Researcher: How does a binder grip a sheet where hydrophobic side chains lie among charged ones, beside a helix bearing lysine and arginine? That is the problem posed by this site on the bacterial ribosomal subunit interface protein.

The target sequence is: MHVEVRTDNHIHGSEKLFEEIAGGLKEALKHHEGQITRVEVHLADVNGPKGAANDKRCLMEARLAGHQPIVASHQASTIDDAVDGASEKLARSLESTLGRLHDPKGQQTSIGGDQVI

The starting minibinder is: QNYVITPGMTAESLVAMAKNLRSREEKREMLSDLRNIAAVQAELAGKKIQSALFGKERRRAVREAIREVEKLV

Modelled complex:
């Protein structure tokens, strides 16, 4: 899966940061990676109320092979926490959406042929 | 999370989803997600980078859903 990271004007993006985000996403989403074509990550410092604790925003859009995209987002005090929160929410949404698609009786035919119940 | 947001959802679907959440805190969390989506949609619309999922109709649907969900919190 391809990961693209975009930042707003208030966040300094670096290749190291983008590689860390991509690596963490690939680990968090590894059980669904074959069905994910692309994840777009949008980072922002929302310049919220001065003194606000949750001024980093992360939104992720996962594009799936043959399914509608899924969106998850999280705000936190640091970029790492915003990314981690959004990644966890994205993984839960993917499991809910794609887990249902993997639960059909396809597993039955792989256990010794078509006779296993 | 007790909901999954797909960017192509209608305002009616998003509002119905928010109404099905059991607590004000869950509704506020979904409202925060919708506001984050709207912010990204506005950024993409101001640039030549367009996702097929963030067109004018989708922006309108998200803005309408925000207005309705704000009434629930």
């Amino acid at each position: 899966m391809h990961v693209e990271v975009r930042t707003d004007n208030h966040i300094h993006g670096s290749e190291k940061l983008f590689e860390e985000i991509a690596g963490g996403l690939k680990e968090a989403l590894k059980h669904h990676e074959g069905q994910i074509t692309r994840v777009e990550v949008h980072l922002a410092d929302v310049n919220g109320p001065k003194g606000a604790a949750n001024d980093k925003r992360c939104l992720m859009e996962a594009r799936l092979a043959g399914h509608q995209p899924i969106v998850a987002s999280h705000q936190a005090s640091t970029i790492d926490d915003a990314v981690d929160g959004a990644s966890e929410k994205l993984a839960r949404s993917l499991e809910s959406t794609l887990g249902r698609l993997h639960d059909p009786k396809g597993q039955q035919t792989s256990i010794g042929g078509d006779q296993v119940i | 999370q007790n909901y999954v947001i797909t960017p192509g959802m209608t305002a009616e679907s998003l509002v119905a989803m928010a109404k099905n959440l059991r607590s004000r805190e869950e509704k506020r969390e979904m409202l925060s997600d919708l506001r984050n989506i709207a912010a990204v949609q506005a950024e993409l619309a101001g640039k030549k980078i367009q996702s097929a999922l963030f067109g004018k109709e989708r922006r309108r649907a998200v803005r309408e859903a925000i207005r309705e969900v704000e009434k629930l919190v």

Modeller: It has to cover the nonpolar surface while giving buried polar groups partners. All structures and binding changes here are predicted, not measured. Each variant is compared with the template, the best design so far.

Researcher: Binder Leu53, in a loop, rests against target Glu61 and Pro69. Tell me if leucine 53 to alanine compromises binding.

Modeller: Yes, predicted binding is severely compromised. Alanine only grazes target Glu61, and despite some new contacts elsewhere, the salt bridge from binder Glu29 to target Lys89 disappears. Leucine's bulk probably helps seat the binder.

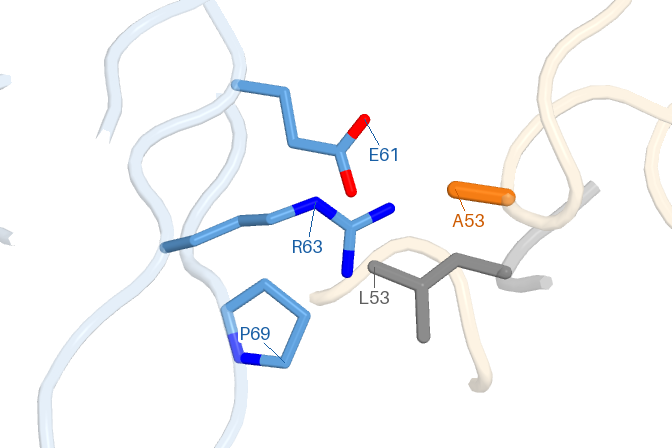
Leucine 53 to alanine, with the old side chain gray, the new one orange, and target Glu61, Arg63 and Pro69 blue. Only one of the repeated predictions is pictured each time, with dashes for its possible hydrogen bonds; the text follows the consensus of the predictions, so the two can differ.

Researcher: Asn36, in the binder's second helix, touches target Arg57 and hydrogen-bonds to Ser73. How would you characterise the impact of asparagine 36 to aspartate on the bound state?

Modeller: The modelled bound state is stabilised, and this becomes the template. Aspartate keeps those contacts and adds a hydrogen bond to target Gln75, while binder Ser51 gains one to target Glu61. A negative charge probably suits the neighbouring arginine.

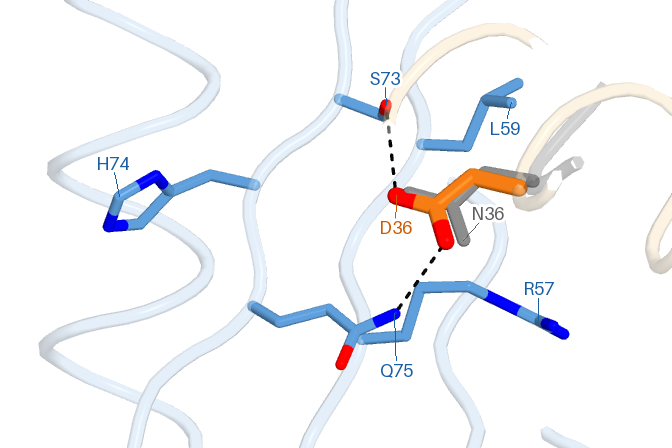
Asparagine 36 to aspartate, with target Arg57, Ser73 and Gln75.

Researcher: How does aspartate 36 to histidine, at that same contact with target Arg57, Ser73 and Gln75, alter recognition?

Modeller: Predicted recognition worsens sharply. Histidine retains target Arg57 and Ser73, but the bonds to Gln75 and Glu61 go. A bulkier, largely neutral ring seems a poor substitute for the carboxylate.

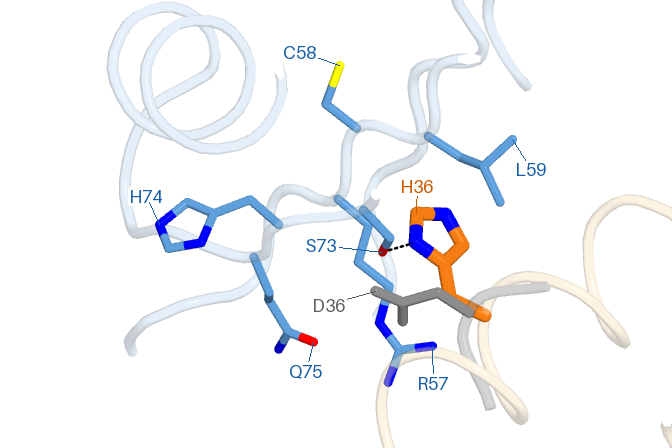
Aspartate 36 to histidine, with target Arg57, Ser73 and Gln75.

Researcher: Binder Glu43, on the same helix, forms a salt bridge with target Arg57. Where does glutamate 43 to tryptophan land relative to the template?

Modeller: Far below it in the predictions. Tryptophan lies against target Arg6 instead, which apparently cannot repay the lost charge pairing.

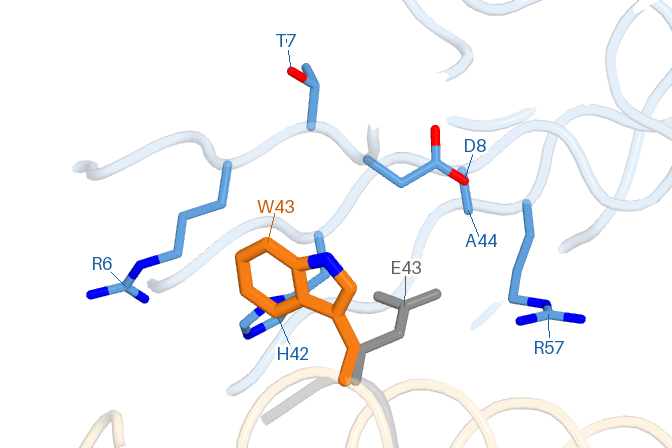
Glutamate 43 to tryptophan, with target Arg6, His42 and Arg57.

Researcher: Back at binder Asp36, which meets target Arg57, Ser73 and Gln75, tell me if aspartate 36 to serine compromises binding.

Modeller: Yes, binding is predicted to weaken. Serine touches target Arg57 but bonds to neither Ser73 nor Gln75. It probably lacks both the reach and the charge, so Asp36 stays.

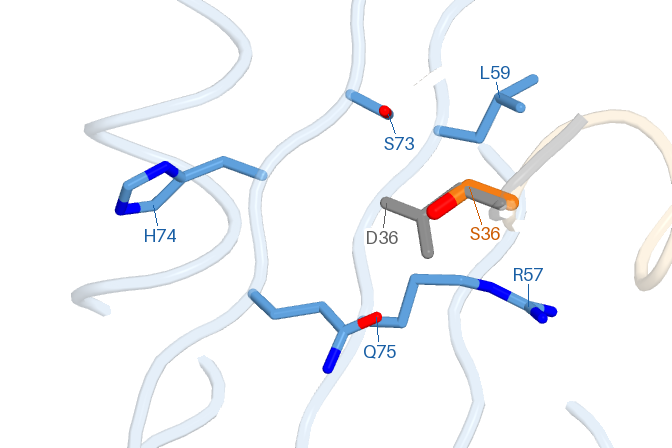
Aspartate 36 to serine, with target Arg57, Ser73 and Gln75.

Researcher: Pro7, in the binder's opening loop, sits against target Pro69 and Val71. What is the impact of proline 7 to alanine on the bound state?

Modeller: It is predicted to be stabilised, and Ala7 joins Asp36 in the template. Alanine still touches target Pro69 and now forms a backbone-to-backbone hydrogen bond with it, plausibly through the amide hydrogen that proline lacks. Binder Gln1 also gains hydrogen bonds to target Lys89 and Ser93.

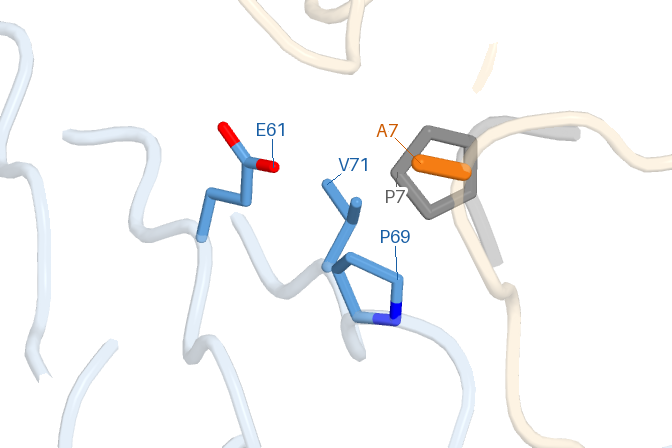
Proline 7 to alanine, with target Glu61, Pro69 and Val71.

Researcher: Lys19, in the binder's first helix, has no lasting contact with the target. How does lysine 19 to arginine alter recognition?

Modeller: Computed recognition is essentially unchanged, and the template stands. Arginine also stays clear of the target and preserves the charge, so presumably little is disturbed.

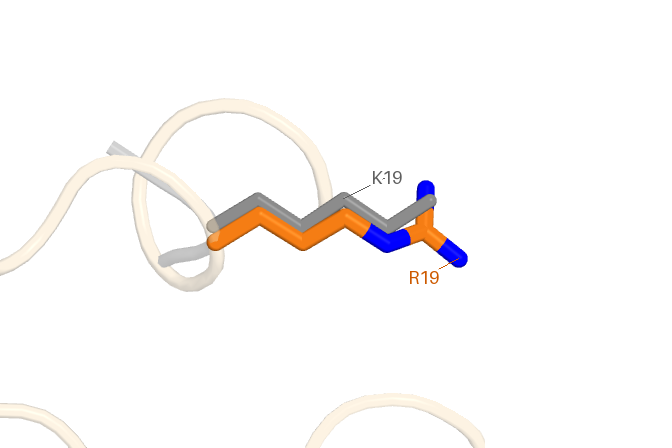
Lysine 19 to arginine, with no target residue near enough to draw.

Researcher: Binder Val15, in that helix, is also off the interface. Where does the valine 15 to threonine variant land?

Modeller: On par with the template, as modelled, so it is not kept. The similarly sized threonine doesn't engage the target either. Backbone hydrogen bonds appear from binder Gln50 and Ala52 to target Arg63 and Glu61, without evident benefit.

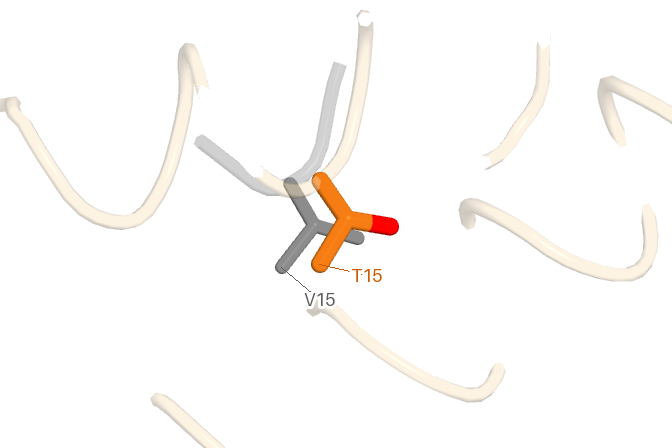
Valine 15 to threonine, with no target residue within drawing range.

Researcher: Binder loop residue Ala52 brushes target Glu61, Arg63 and Pro69. Tell me if alanine 52 to proline compromises binding.

Modeller: No, predicted binding is intact but no better, so alanine stays. Proline fits more closely against those residues, suggesting that extra contact here is worth little.

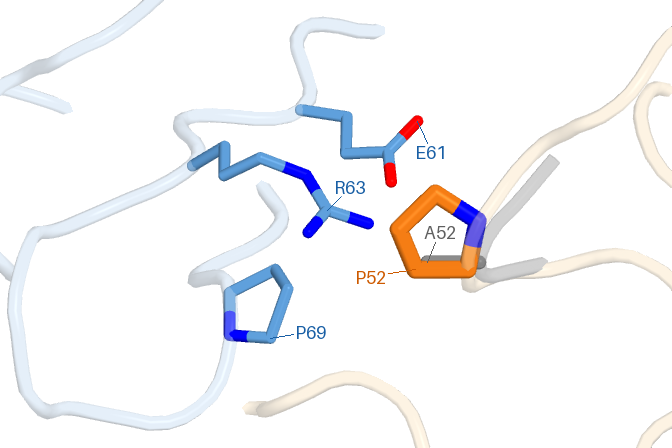
Alanine 52 to proline, with target Glu61, Arg63 and Pro69.

Researcher: In the present template, binder Leu53 only skims target Leu59, Glu61 and Val71. How does leucine 53 to alanine affect the bound state now?

Modeller: The computed bound state is greatly destabilised. Alanine faintly touches target Leu59 and Glu61, but the binder shifts, losing its Glu29 salt bridge and the hydrogen bonds to target Ser73. Leucine may brace the binder in a way its light contacts conceal.

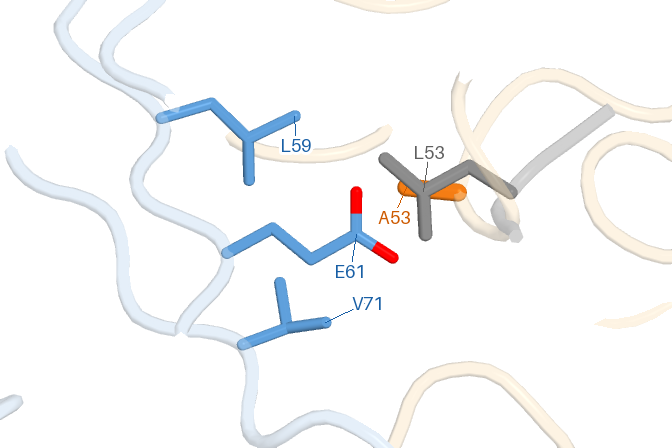
Leucine 53 to alanine, with target Leu59, Glu61 and Val71.

Researcher: Asp33, in the binder's second helix, hydrogen-bonds to target Ser73 and pairs with the charge of Lys89. How does aspartate 33 to serine alter recognition?

Modeller: Predicted recognition worsens drastically. No reliable bound arrangement emerges, so new contacts cannot be described. A short, neutral serine probably cannot link the target's strand and helix as the carboxylate does.

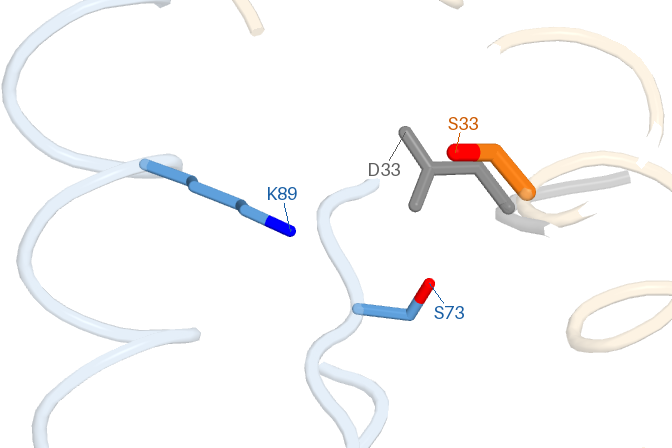
Aspartate 33 to serine, with target Ser73 and Lys89.

Researcher: Tyr3, in the binder's opening loop, makes only glancing contact with target Lys89 and Ser93. Where does tyrosine 3 to valine land?

Modeller: Below the template in predicted binding. Valine just reaches target Ser93, and binder Gln1 loses its hold on the target helix. The aromatic ring may help organise the loop, though its own contacts explain little.

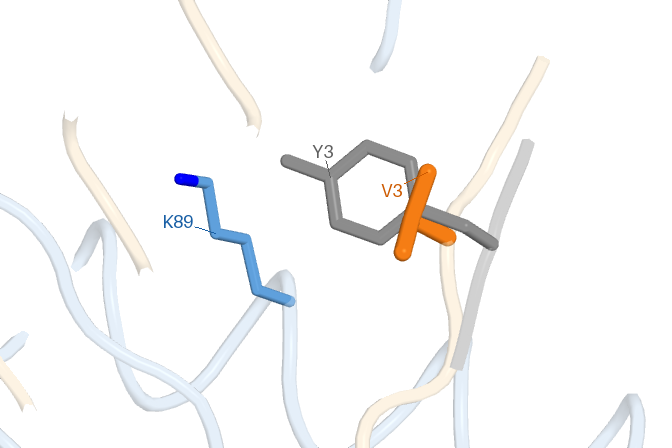
Tyrosine 3 to valine, with target Lys89.

Researcher: Binder Ala7 touches target Pro69 and bonds to its backbone. Tell me if alanine 7 to isoleucine compromises binding.

Modeller: No, expected binding is about the same, and the template keeps alanine. Isoleucine preserves the backbone bond and adds contact with target Glu61 and Val71. That suggests the backbone matters more here than side-chain size.

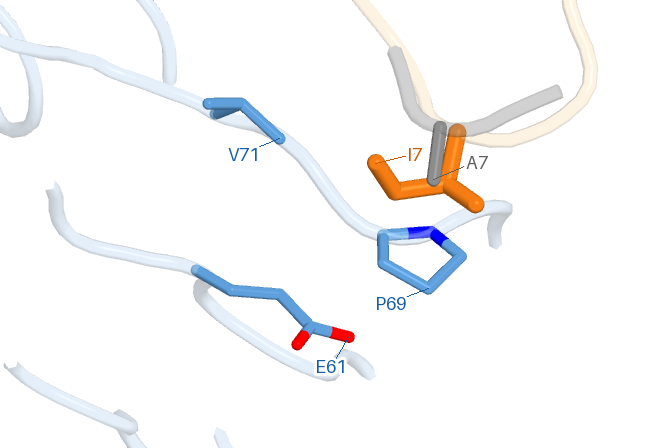
Alanine 7 to isoleucine, with target Glu61, Pro69 and Val71.

Researcher: Binder Val4, in the same loop, nestles against target Ile70 and Ser93. How would you characterise the impact of valine 4 to methionine?

Modeller: The modelled bound state is destabilised. Methionine meets the same residues, while binder Gln1 loses its bond to the backbone of target Lys89. The cause is unclear, but compact, branched valine may fit better than a long, flexible chain.

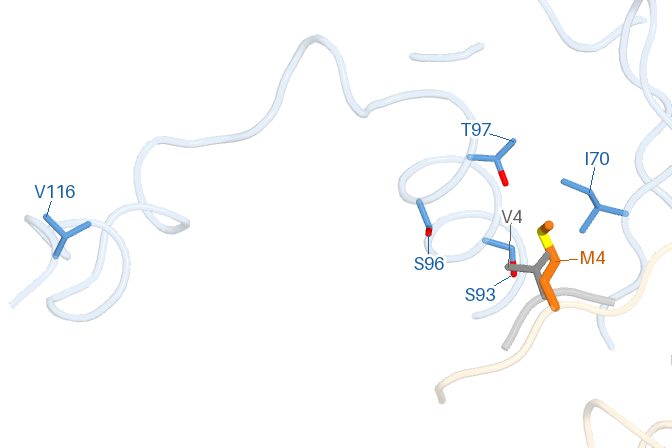
Valine 4 to methionine, with target Ile70, Ser93, Ser96 and Thr97.

Researcher: Binder Gln1 lies against target Lys89, hydrogen-bonding to its backbone and to Ser93. How does glutamine 1 to serine alter recognition?

Modeller: Predicted recognition is about the same, and the replacement is not adopted. Serine loses those bonds and scarcely reaches target Lys89. They therefore seem dispensable, and their loss is unlikely to explain the results at binder positions 3 and 4.

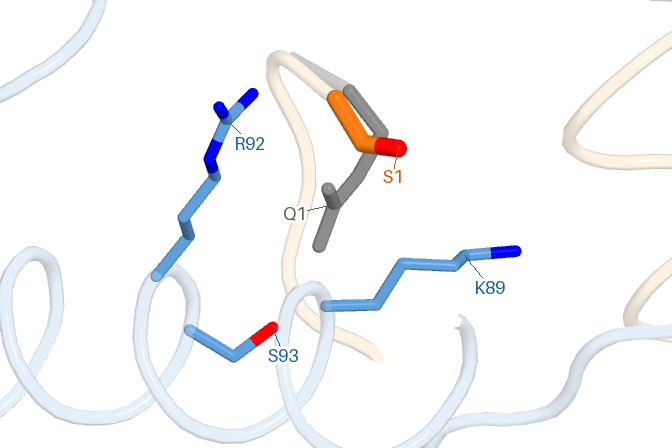
Glutamine 1 to serine, with target Lys89, Arg92 and Ser93.

Researcher: Binder Met9 is a loop residue without a persistent target partner. Where does methionine 9 to leucine land?

Modeller: Far below the template, by prediction, and the binder cannot be placed on the target with confidence. Interface contacts don't explain this. Methionine may support the binder's own fold.

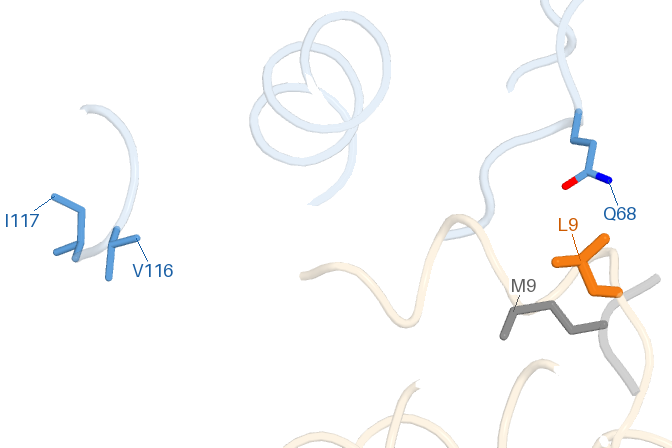
Methionine 9 to leucine, with target Gln68, Val116 and Ile117.

Researcher: Returning to binder Ala52 and its light contact with target Glu61, Arg63 and Pro69, does alanine 52 to asparagine compromise binding?

Modeller: No, computed binding holds roughly level, leaving the template as it is. Asparagine finds no stable partner on the target. With proline also tolerated, this side chain seems to contribute little.

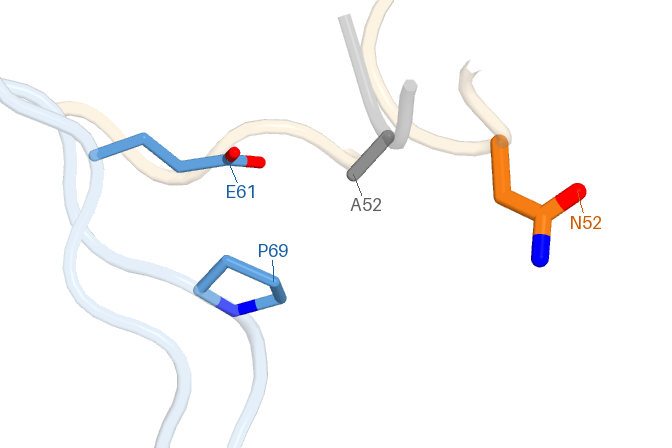
Alanine 52 to asparagine, with target Glu61 and Pro69.

Researcher: Val40, in the binder's second helix, presses against target His42 and Leu59. What does valine 40 to asparagine do to the bound state?

Modeller: It is strongly destabilised in the prediction. Asparagine touches target Arg57 and Leu59 and bonds to Ser73, but the binder shifts, losing its Glu29 salt bridge and Asp33 hydrogen bond. The amide probably suits the nonpolar patch poorly and may compete for target Ser73.

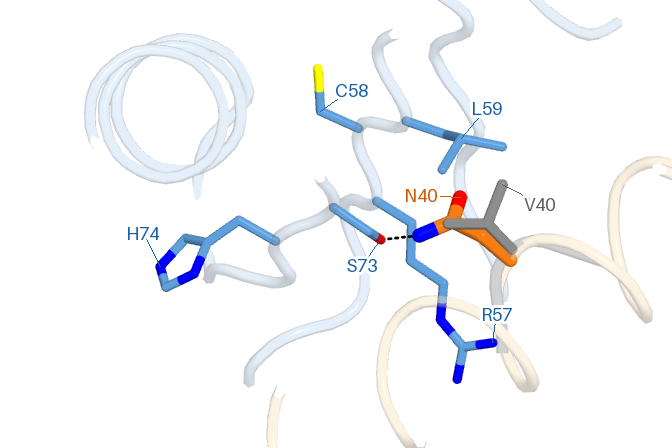
Valine 40 to asparagine, with the old binder overlaid on the new pose beside target Arg57, Leu59 and Ser73.

Researcher: Which design is best overall?

Modeller: The one combining asparagine 36 to aspartate with proline 7 to alanine. It is predicted to bind better than the start, with a confidently modelled interface.

Its sequence is: QNYVITAGMTAESLVAMAKNLRSREEKREMLSDLRDIAAVQAELAGKKIQSALFGKERRRAVREAIREVEKLV

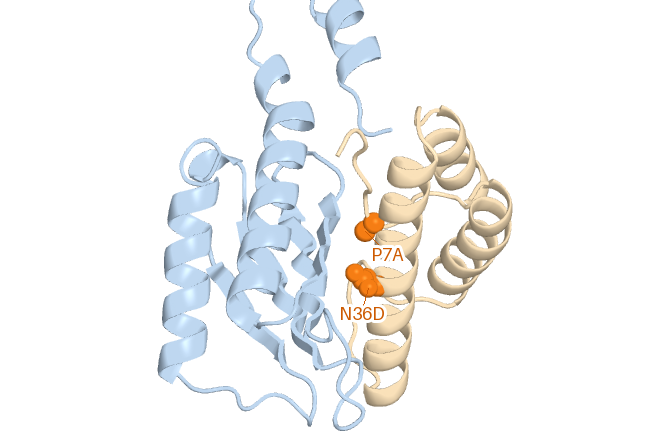
The final complex, with the target pale blue, the binder pale orange, and the changed side chains, Ala7 and Asp36, as orange spheres.

Researcher: What does this target want from a binder?

Modeller: The predictions favor a helix with acidic side chains around a nonpolar centre. Binder Glu29 and Asp33 pair with target Lys89, binder Asp36 bonds to target Ser73 and Gln75, and binder Glu43 pairs with target Arg57. Among them, binder Ile37, Val40 and Leu44 cover target Val71, Leu59 and His42.

They also favor backbone pairing, from binder Ile5 to target Val71 and from binder position 7 to target Pro69, where alanine or isoleucine serves better than proline. The binder does best keeping compact Val4, along with Tyr3, Met9 and Leu53, which matter more than their contacts suggest. Its positions 1, 15, 19 and 52 tolerate the replacements tried.

The predictions argue against removing the binder's carboxylates at 33, 36 or 43, putting a polar amide at 40, or shrinking Leu53.